# Tuning a minibinder against a Rhizobiaceae SMI1/KNR4 family protein

The starting design was a helical minibinder of 89 residues, set against a patch of strands and loops on an SMI1/KNR4 family protein from Rhizobiaceae.

Target sequence: MPIITTKDGRNINSEHVAQYTTLRSGSVKFLLSTGGEYIAEPYAEDISEFFIPVIPANPGFVAVFAERWNDGRFYYRERSVIAWRLCPAGAYPVFEGYSGDGDDYAVIIDPAGGVFDSDHNLYSTLDDWKREYEAEANQRESASSDVALSKAA

Starting binder sequence: SSSAEKAKEFLKEFKKALKELKKKAKDKELIKEIDEAFAIAKRLEENVKKHPKVFAPPDSVFVQYMILDLNLILKALREEYEALEAAAQ

Structure prediction before any mutation:
Amino acid sequence: MPIITTKDGRNINSEHVAQYTTLRSGSVKFLLSTGGEYIAEPYAEDISEFFIPVIPANPGFVAVFAERWNDGRFYYRERSVIAWRLCPAGAYPVFEGYSGDGDDYAVIIDPAGGVFDSDHNLYSTLDDWKREYEAEANQRESASSDVALSKAA
Amino acid sequence: SSSAEKAKEFLKEFKKALKELKKKAKDKELIKEIDEAFAIAKRLEENVKKHPKVFAPPDSVFVQYMILDLNLILKALREEYEALEAAAQ
Repeated sequence: MPIITTKDGRNINSEHVAQYTTLRSGSVKFLLSTGGEYIAEPYAEDISEFFIPVIPANPGFVAVFAERWNDGRFYYRERSVIAWRLCPAGAYPVFEGYSGDGDDYAVIIDPAGGVFDSDHNLYSTLDDWKREYEAEANQRESASSDVALSKAA
Repeated sequence: SSSAEKAKEFLKEFKKALKELKKKAKDKELIKEIDEAFAIAKRLEENVKKHPKVFAPPDSVFVQYMILDLNLILKALREEYEALEAAAQ
């Protein structure tokens, strides 16, 4: 639910806004679908992001989040993709539940089992992608350790 | 009847639209963005060849996603072109 918080403590649901105008003062005049008007200063500097359309995703899309922990283990989390945000740069996924980790997904699994990333690369399976991801992440960590050891010497 | 033929046909029309827009574009950054969209189209054409199982179903949901994604990109490029032309008036 796209909620615009304002400095005077209001919560404005962008889905109820028919029109908005940014005033010279930095306040925004919101015209609601019911015809009511509010003038308030939002915390966000650019509220246009709250008006990006969202459509339901076909069932079965799954986003995969990945990280390498400091001990070298890899942790993978999955979230269902329930909708697409229709952004100028493309269709961006909306996940089931909240994203507590900064929302940077690694790949999406389509309902047929194909795997793709935001650069439009495809992988035949999740395991194919994991092998590349793990090798690349381990190589970056080894290179960083070598540089740190060289500087300490 | 496969989604591979649908994807190939869409990519052909997408590239045609980009070519027509590029002919009109004057702004260097817009031209760069159009060329980046051409690169995406070429990657997706390679994906159709490399990943036949993704494109085998006649109503592949990945192809539906691809069409949505690329139509957003094309719409944004056209809108950027119009804004740049208006600012040049």

Binder helix 4 lay across a largely hydrophobic surface. Its F62, Y65, L68 and L72 covered target W84, L86, A91, F116 and L122, while its Q64 and D69 supplied hydrogen bonds. Alongside it, binder R43 and N47 from helix 2 and H51 from the following loop hydrogen-bonded to the target backbone at D119, H120 and L122, respectively.

All structures and binding effects here were computed, so experiments might tell a different story. Each candidate carried one mutation and was compared with the incumbent, the best design up to that point.

## 1. F62Y

The F62Y mutation in binder helix 4 improved predicted binding, and this candidate became the incumbent. Phenylalanine had rested against target F116 and L122. Tyrosine kept both contacts and also reached target D110. A ring with a polar tip plausibly suited a spot where hydrophobic and polar surfaces met, although no new hydrogen bond appeared.

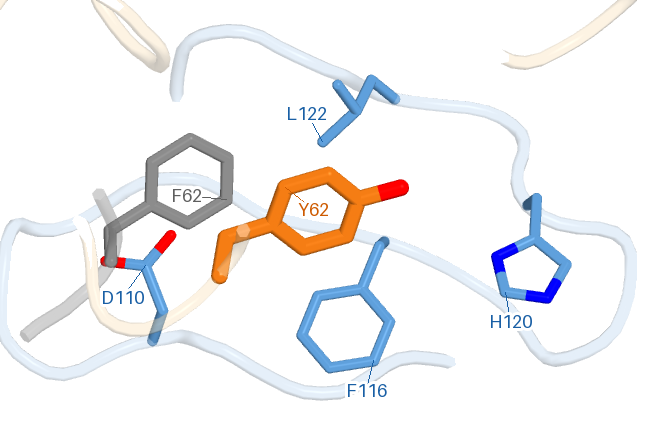
F62Y with the old side chain in gray, the new one in orange, and target D110, F116, H120 and L122 in blue. Each close-up shows one of several predicted models, with close polar atoms joined by dashes; the text counts only contacts that most of the models share.

## 2. H51F

With H51F in the loop after binder helix 2, the candidate ranked far lower and was dropped. Histidine had hydrogen-bonded to target S124 and the backbone of L122 while touching L122 and Y123. The mutant could not be placed reliably on the target. Phenylalanine is aromatic but lacks the ring nitrogens, so losing those hydrogen bonds was a likely cause.

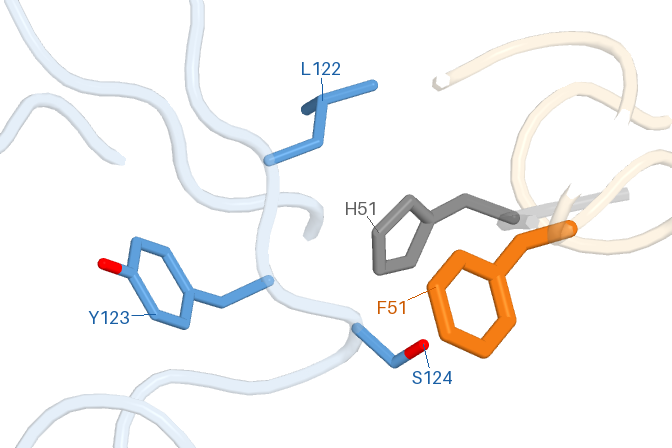
H51F overlaid on the incumbent's pose, with target L122, Y123 and S124.

## 3. Y62L

Predicted affinity fell with Y62L, so tyrosine stayed. Leucine touched the same target residues, D110, F116 and L122, and binder Y65 even gained a hydrogen bond to the backbone of target A91. The contacts therefore did not explain the loss. Possibly the smaller, branched side chain covered this surface less well than a flat ring.

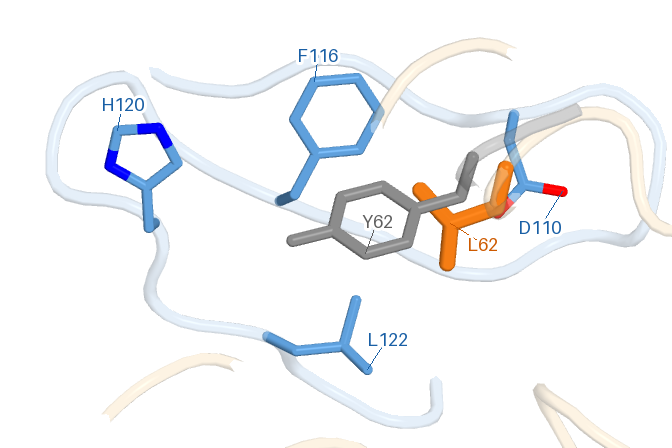
Y62L beside target D110, F116, H120 and L122.

## 4. L68I

The L68I candidate was predicted to bind more weakly and was set aside. From helix 4, leucine had nestled among target I55, W84, L86 and A91. Isoleucine only grazed I55, L86 and A91, and no longer met W84. The two side chains are isomers, but isoleucine branches closer to the backbone, which probably left too little bulk at the tip to fill this hydrophobic patch.

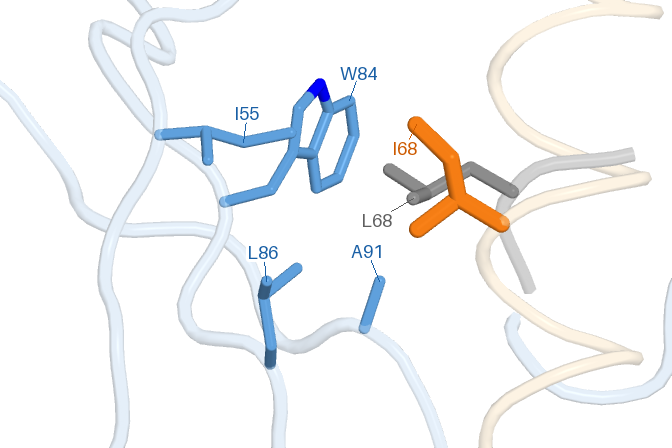
L68I among target I55, W84, L86 and A91.

## 5. A83L

Mutation A83L left predicted binding essentially unchanged and was not kept. The position lay toward the end of binder helix 4, and neither alanine nor leucine made a lasting contact with the target. The added hydrophobic bulk apparently had nothing on the target to settle against.

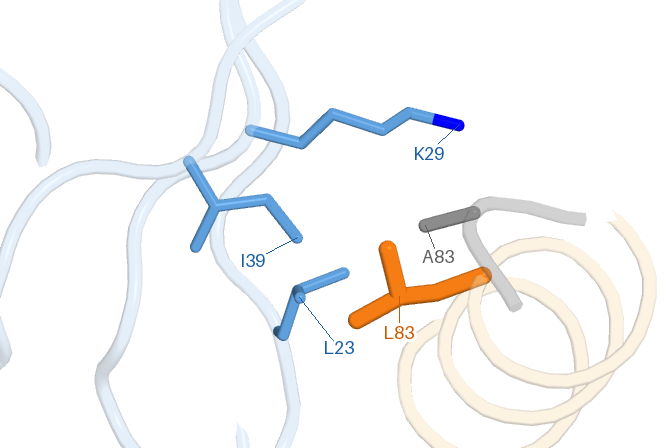
A83L shown with target L23, K29 and I39.

## 6. H51V

Predicted affinity fell sharply with H51V, and the incumbent kept its histidine. As with phenylalanine, no dependable bound arrangement emerged. A valine side chain cannot replace the hydrogen bonds to target S124 and the L122 backbone. That both a small aliphatic group and a large aromatic one fared badly suggested that this loop position depended on histidine's polar atoms.

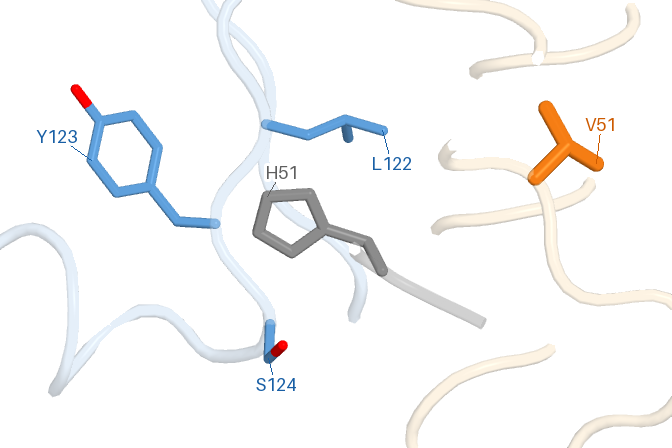
H51V superimposed on the incumbent's pose, next to target L122, Y123 and S124.

## 7. A76N

The A76N candidate ranked about level with the incumbent, which stayed in place. Alanine in helix 4 had touched P88 in a target loop, and asparagine did the same. Its amide found no hydrogen-bond partner on the target, so the larger, more polar side chain seemed to be tolerated without adding anything.

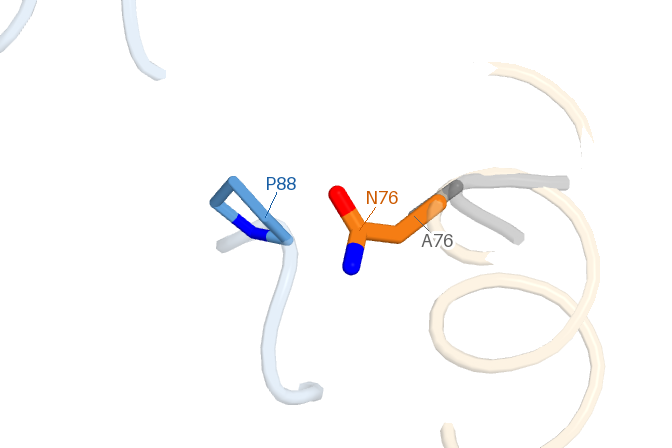
A76N next to target P88.

## 8. L44E

With L44E in helix 2, the binder was predicted to bind more tightly, and the mutation joined F62Y in the incumbent. Leucine had simply leaned on target H120. Glutamate preserved that contact and added a hydrogen bond to the histidine, while binder Y62 lost its contact with target D110. A carboxylate is a good acceptor for an imidazole NH, and this pairing probably accounted for the gain.

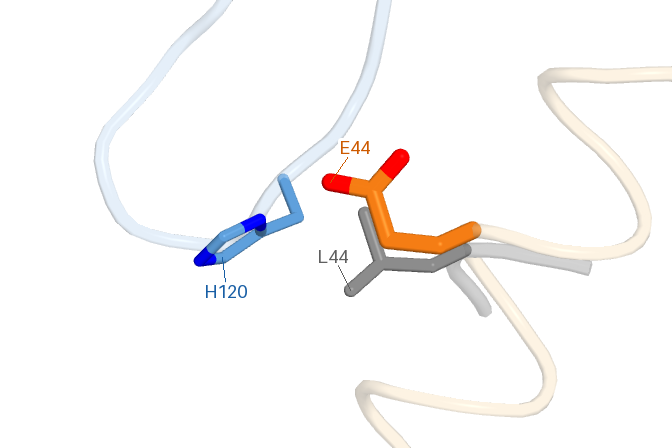
L44E beside target H120.

## 9. Y62F

Restoring the original residue through Y62F, now with binder E44 present, greatly reduced predicted binding. Tyrosine was retained. Phenylalanine still met target F116 and L122, and it also touched D110, which the incumbent's tyrosine did not. Reaching D110 thus could not by itself explain tyrosine's advantage in candidate 1. Both comparisons pointed to the hydroxyl, but the contacts did not reveal its role.

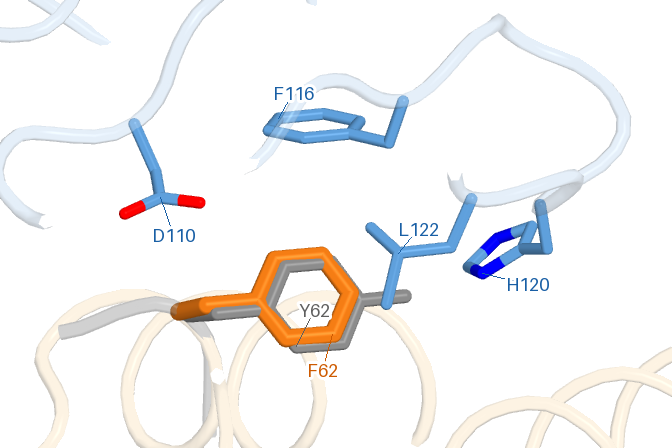
Y62F with target D110, F116, H120 and L122.

## 10. A76S

Predicted affinity held about steady with A76S, so alanine remained. Serine sat against target P88 just as alanine and asparagine had. A proline side chain offers a hydroxyl nothing to bond with, and the similar results suggested an undemanding contact at the edge of the interface.

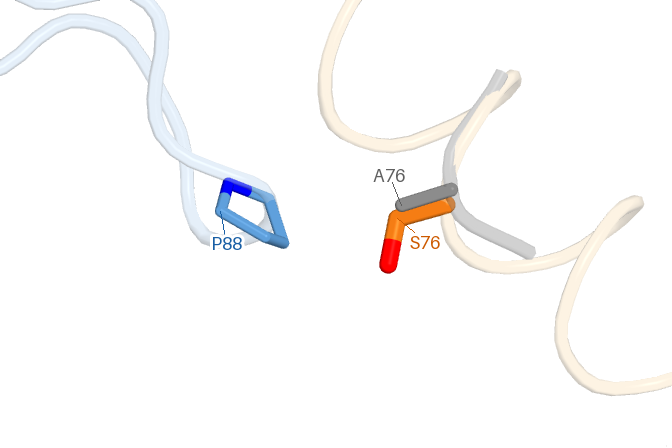
A76S alongside target P88.

## 11. V61S

Predicted affinity rose with V61S, which was carried forward with L44E and F62Y. Valine, early in binder helix 4, had contacted target N58, F61 and P111. Serine kept all of these neighbors and added a hydrogen bond to N58, while binder Y62 regained its contact with target D110. The likeliest explanation was that a small hydroxyl group complemented the asparagine's amide in a way valine's methyl groups could not.

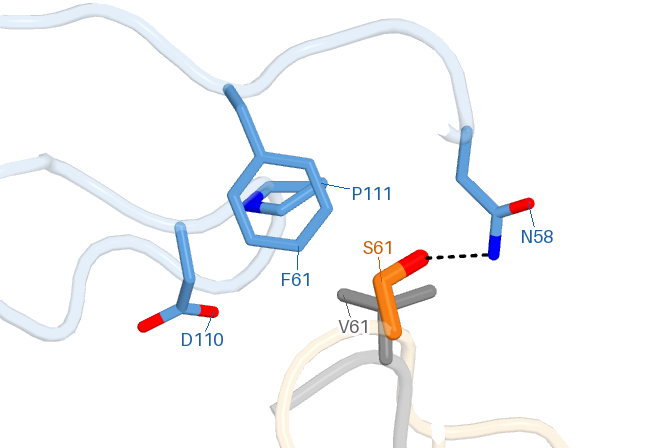
Binder V61S among target N58, F61, D110 and P111.

## 12. I40N

The I40N mutation in helix 2 made no appreciable difference to predicted binding and was not adopted. Asparagine lay against target H120 as isoleucine had, without hydrogen-bonding to it. Elsewhere, binder I73 picked up target A89, and binder R43 lost touch with target N121. Simply placing a polar group near H120 was evidently not enough to reproduce the benefit of L44E.

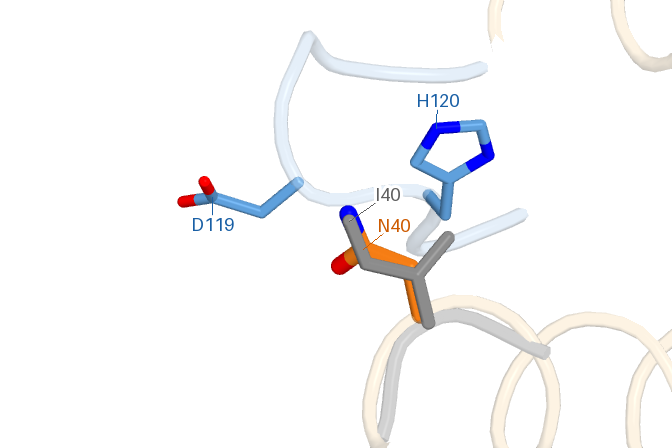
I40N near target D119 and H120.

## 13. N47L

The N47L candidate ranked far below the incumbent and was discarded. Asparagine in helix 2 had hydrogen-bonded to the backbone of target H120 and rested against L122. With leucine, the binder's position on the target became uncertain. Because the two residues are similar in size, the missing amide was the probable cause: it may have helped hold helix 2 in register with the target strand.

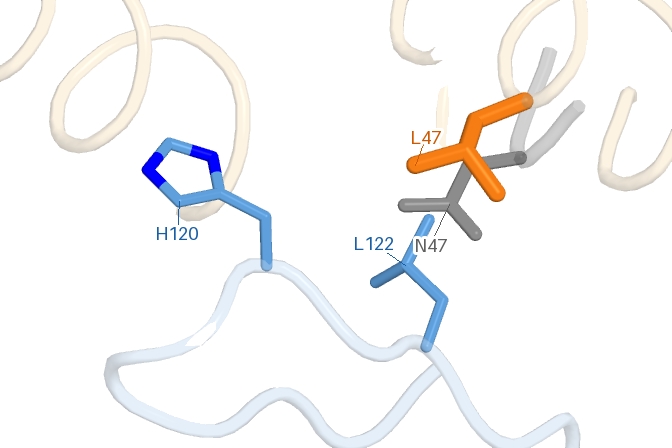
N47L laid over the incumbent's pose, with target H120 and L122.

## 14. F55E

Predicted binding was reduced by F55E in binder helix 3, so phenylalanine stayed. Its ring had covered target L122, whereas glutamate made no persistent target contact. A charged group is a poor partner for a leucine side chain, and the mutation presumably gave up useful hydrophobic burial. Unlike binder E44, this glutamate gained no hydrogen bond in exchange.

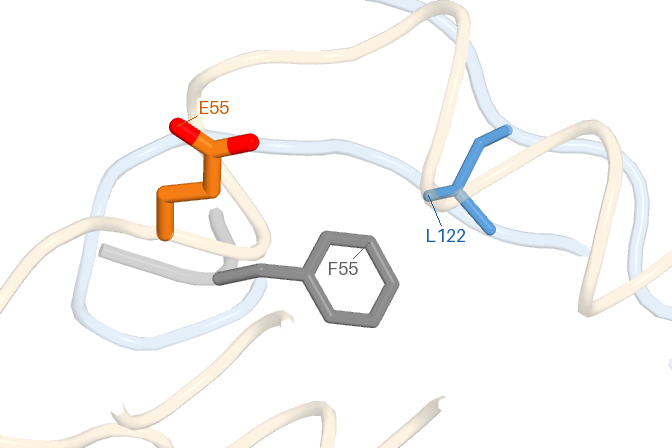
F55E beside target L122.

## 15. V54M

With V54M, also in helix 3, the candidate ranked about the same and did not displace the incumbent. Valine had only brushed target D110, A112 and G114, while methionine made fuller contact with D110, G114 and L122. Binder Y62 traded its packing against target D110 for a backbone hydrogen bond to that residue and gained another hydrogen bond to target H120. Meanwhile, binder H51 lost its bond to target S124. These gains and losses may have offset each other.

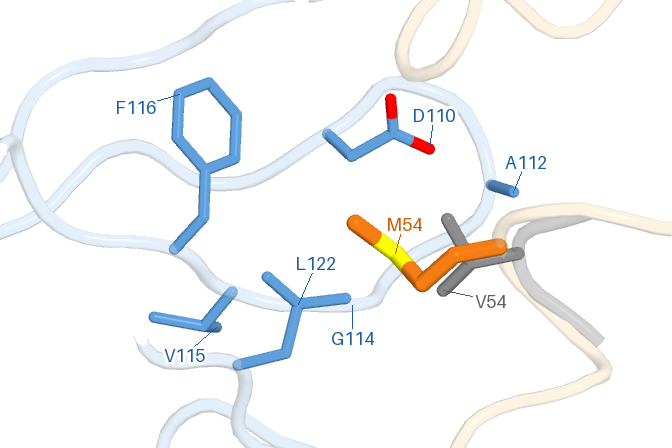
V54M with target D110, A112, G114, V115, F116 and L122.

## 16. I40L

Predicted binding was effectively unchanged by I40L, and isoleucine was kept. Leucine maintained the contact with target H120 and extended to D119, to no apparent benefit. Together with I40N, this suggested that binder position 40 was fairly indifferent to both branching and polarity.

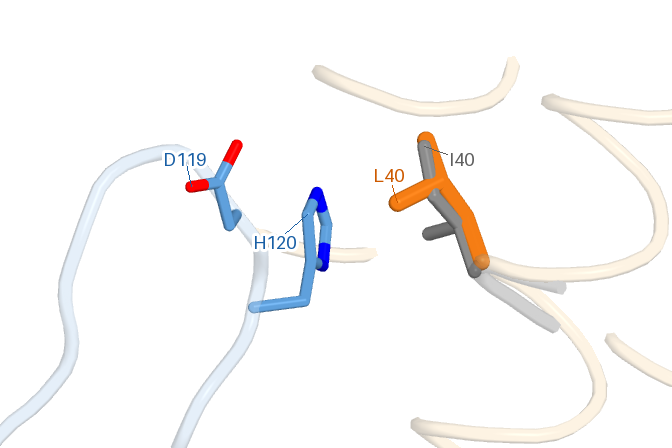
I40L next to target D119 and H120.

## 17. D69Q

The D69Q candidate was predicted to bind much more weakly and was rejected. Aspartate in helix 4 had bridged two parts of the target, hydrogen-bonding to H120 and to the backbone of A91. Glutamine kept the A91 bond and touched G90, A91 and H120, but the bond to the histidine disappeared. Binder Y62 also lost contact with target D110, as did binder A76 with target P88.

A short carboxylate seemed to suit H120 better than a longer, neutral amide. Charge and length changed together, however, so their effects could not be separated.

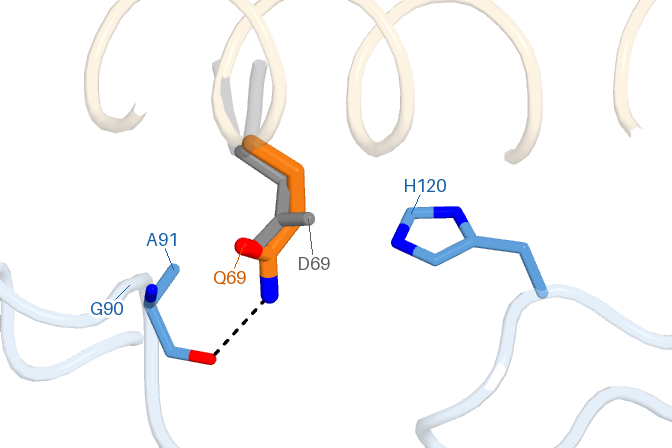
D69Q among target G90, A91 and H120.

## 18. L72K

The L72K mutation in helix 4 lowered predicted affinity, leaving the incumbent as it was. Leucine had lain against target L86, G90 and A91, whereas lysine met L86 and C87. Binder D69 and I73 gained contacts with target A91 and A89, respectively, but binder L68 lost target I55 and A91. The charged side chain probably fitted this nonpolar patch poorly and disturbed the packing one helical turn away.

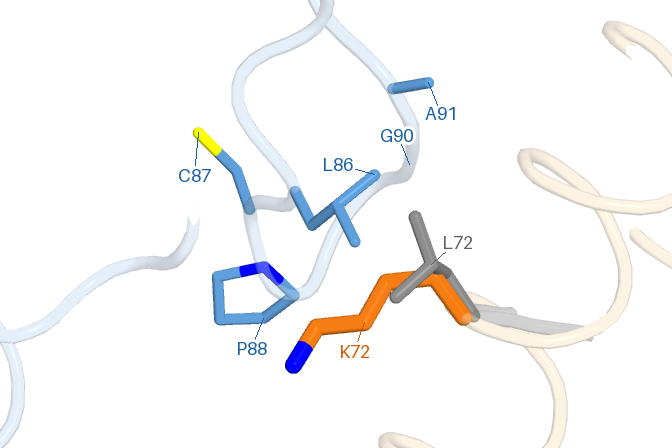
L72K with target L86, C87, P88, G90 and A91.

## The final design and what this target wants

The best design overall was candidate 11, which combined L44E, V61S and F62Y. It ranked far higher than the start, and its interface was predicted with confidence.

Final binder sequence: SSSAEKAKEFLKEFKKALKELKKKAKDKELIKEIDEAFAIAKREEENVKKHPKVFAPPDSSYVQYMILDLNLILKALREEYEALEAAAQ

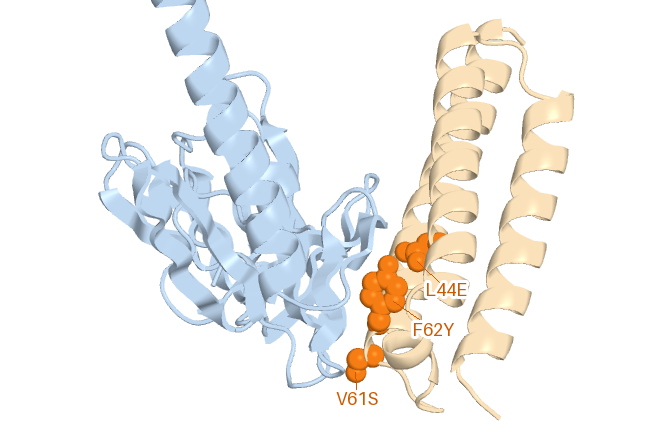
The whole final complex, with the target in pale blue, the binder in pale orange, and the side chains from L44E, V61S and F62Y as orange spheres.

The predictions favored a well-fitted hydrophobic center. Binder L68 and L72 covered the target patch around W84, L86 and A91, with binder Y65 alongside, although that residue was never varied. Binder F55 covered target L122. At binder position 62, over target F116 and L122, tyrosine was preferred to both phenylalanine and leucine.

Around that center, the predictions favored polar side chains with specific partners. Binder N47 and H51 hydrogen-bonded along the target stretch from H120 to S124, the carboxylates of binder E44 and D69 both engaged target H120, and the small hydroxyl of binder S61 met target N58. Binder positions 40, 54, 76 and 83 tolerated the substitutions tried but offered no clear gain.

By these predictions, the changes most worth avoiding were nonpolar replacements for binder N47 or H51, glutamine in place of D69, and removal of the Y62 hydroxyl. Smaller but clear penalties came from glutamate at 55, lysine at 72 and isoleucine at 68. The modelled target rewarded a binder that filled its nonpolar patch with the appropriate shapes and gave the neighboring histidine, asparagine and exposed backbone their hydrogen-bond partners.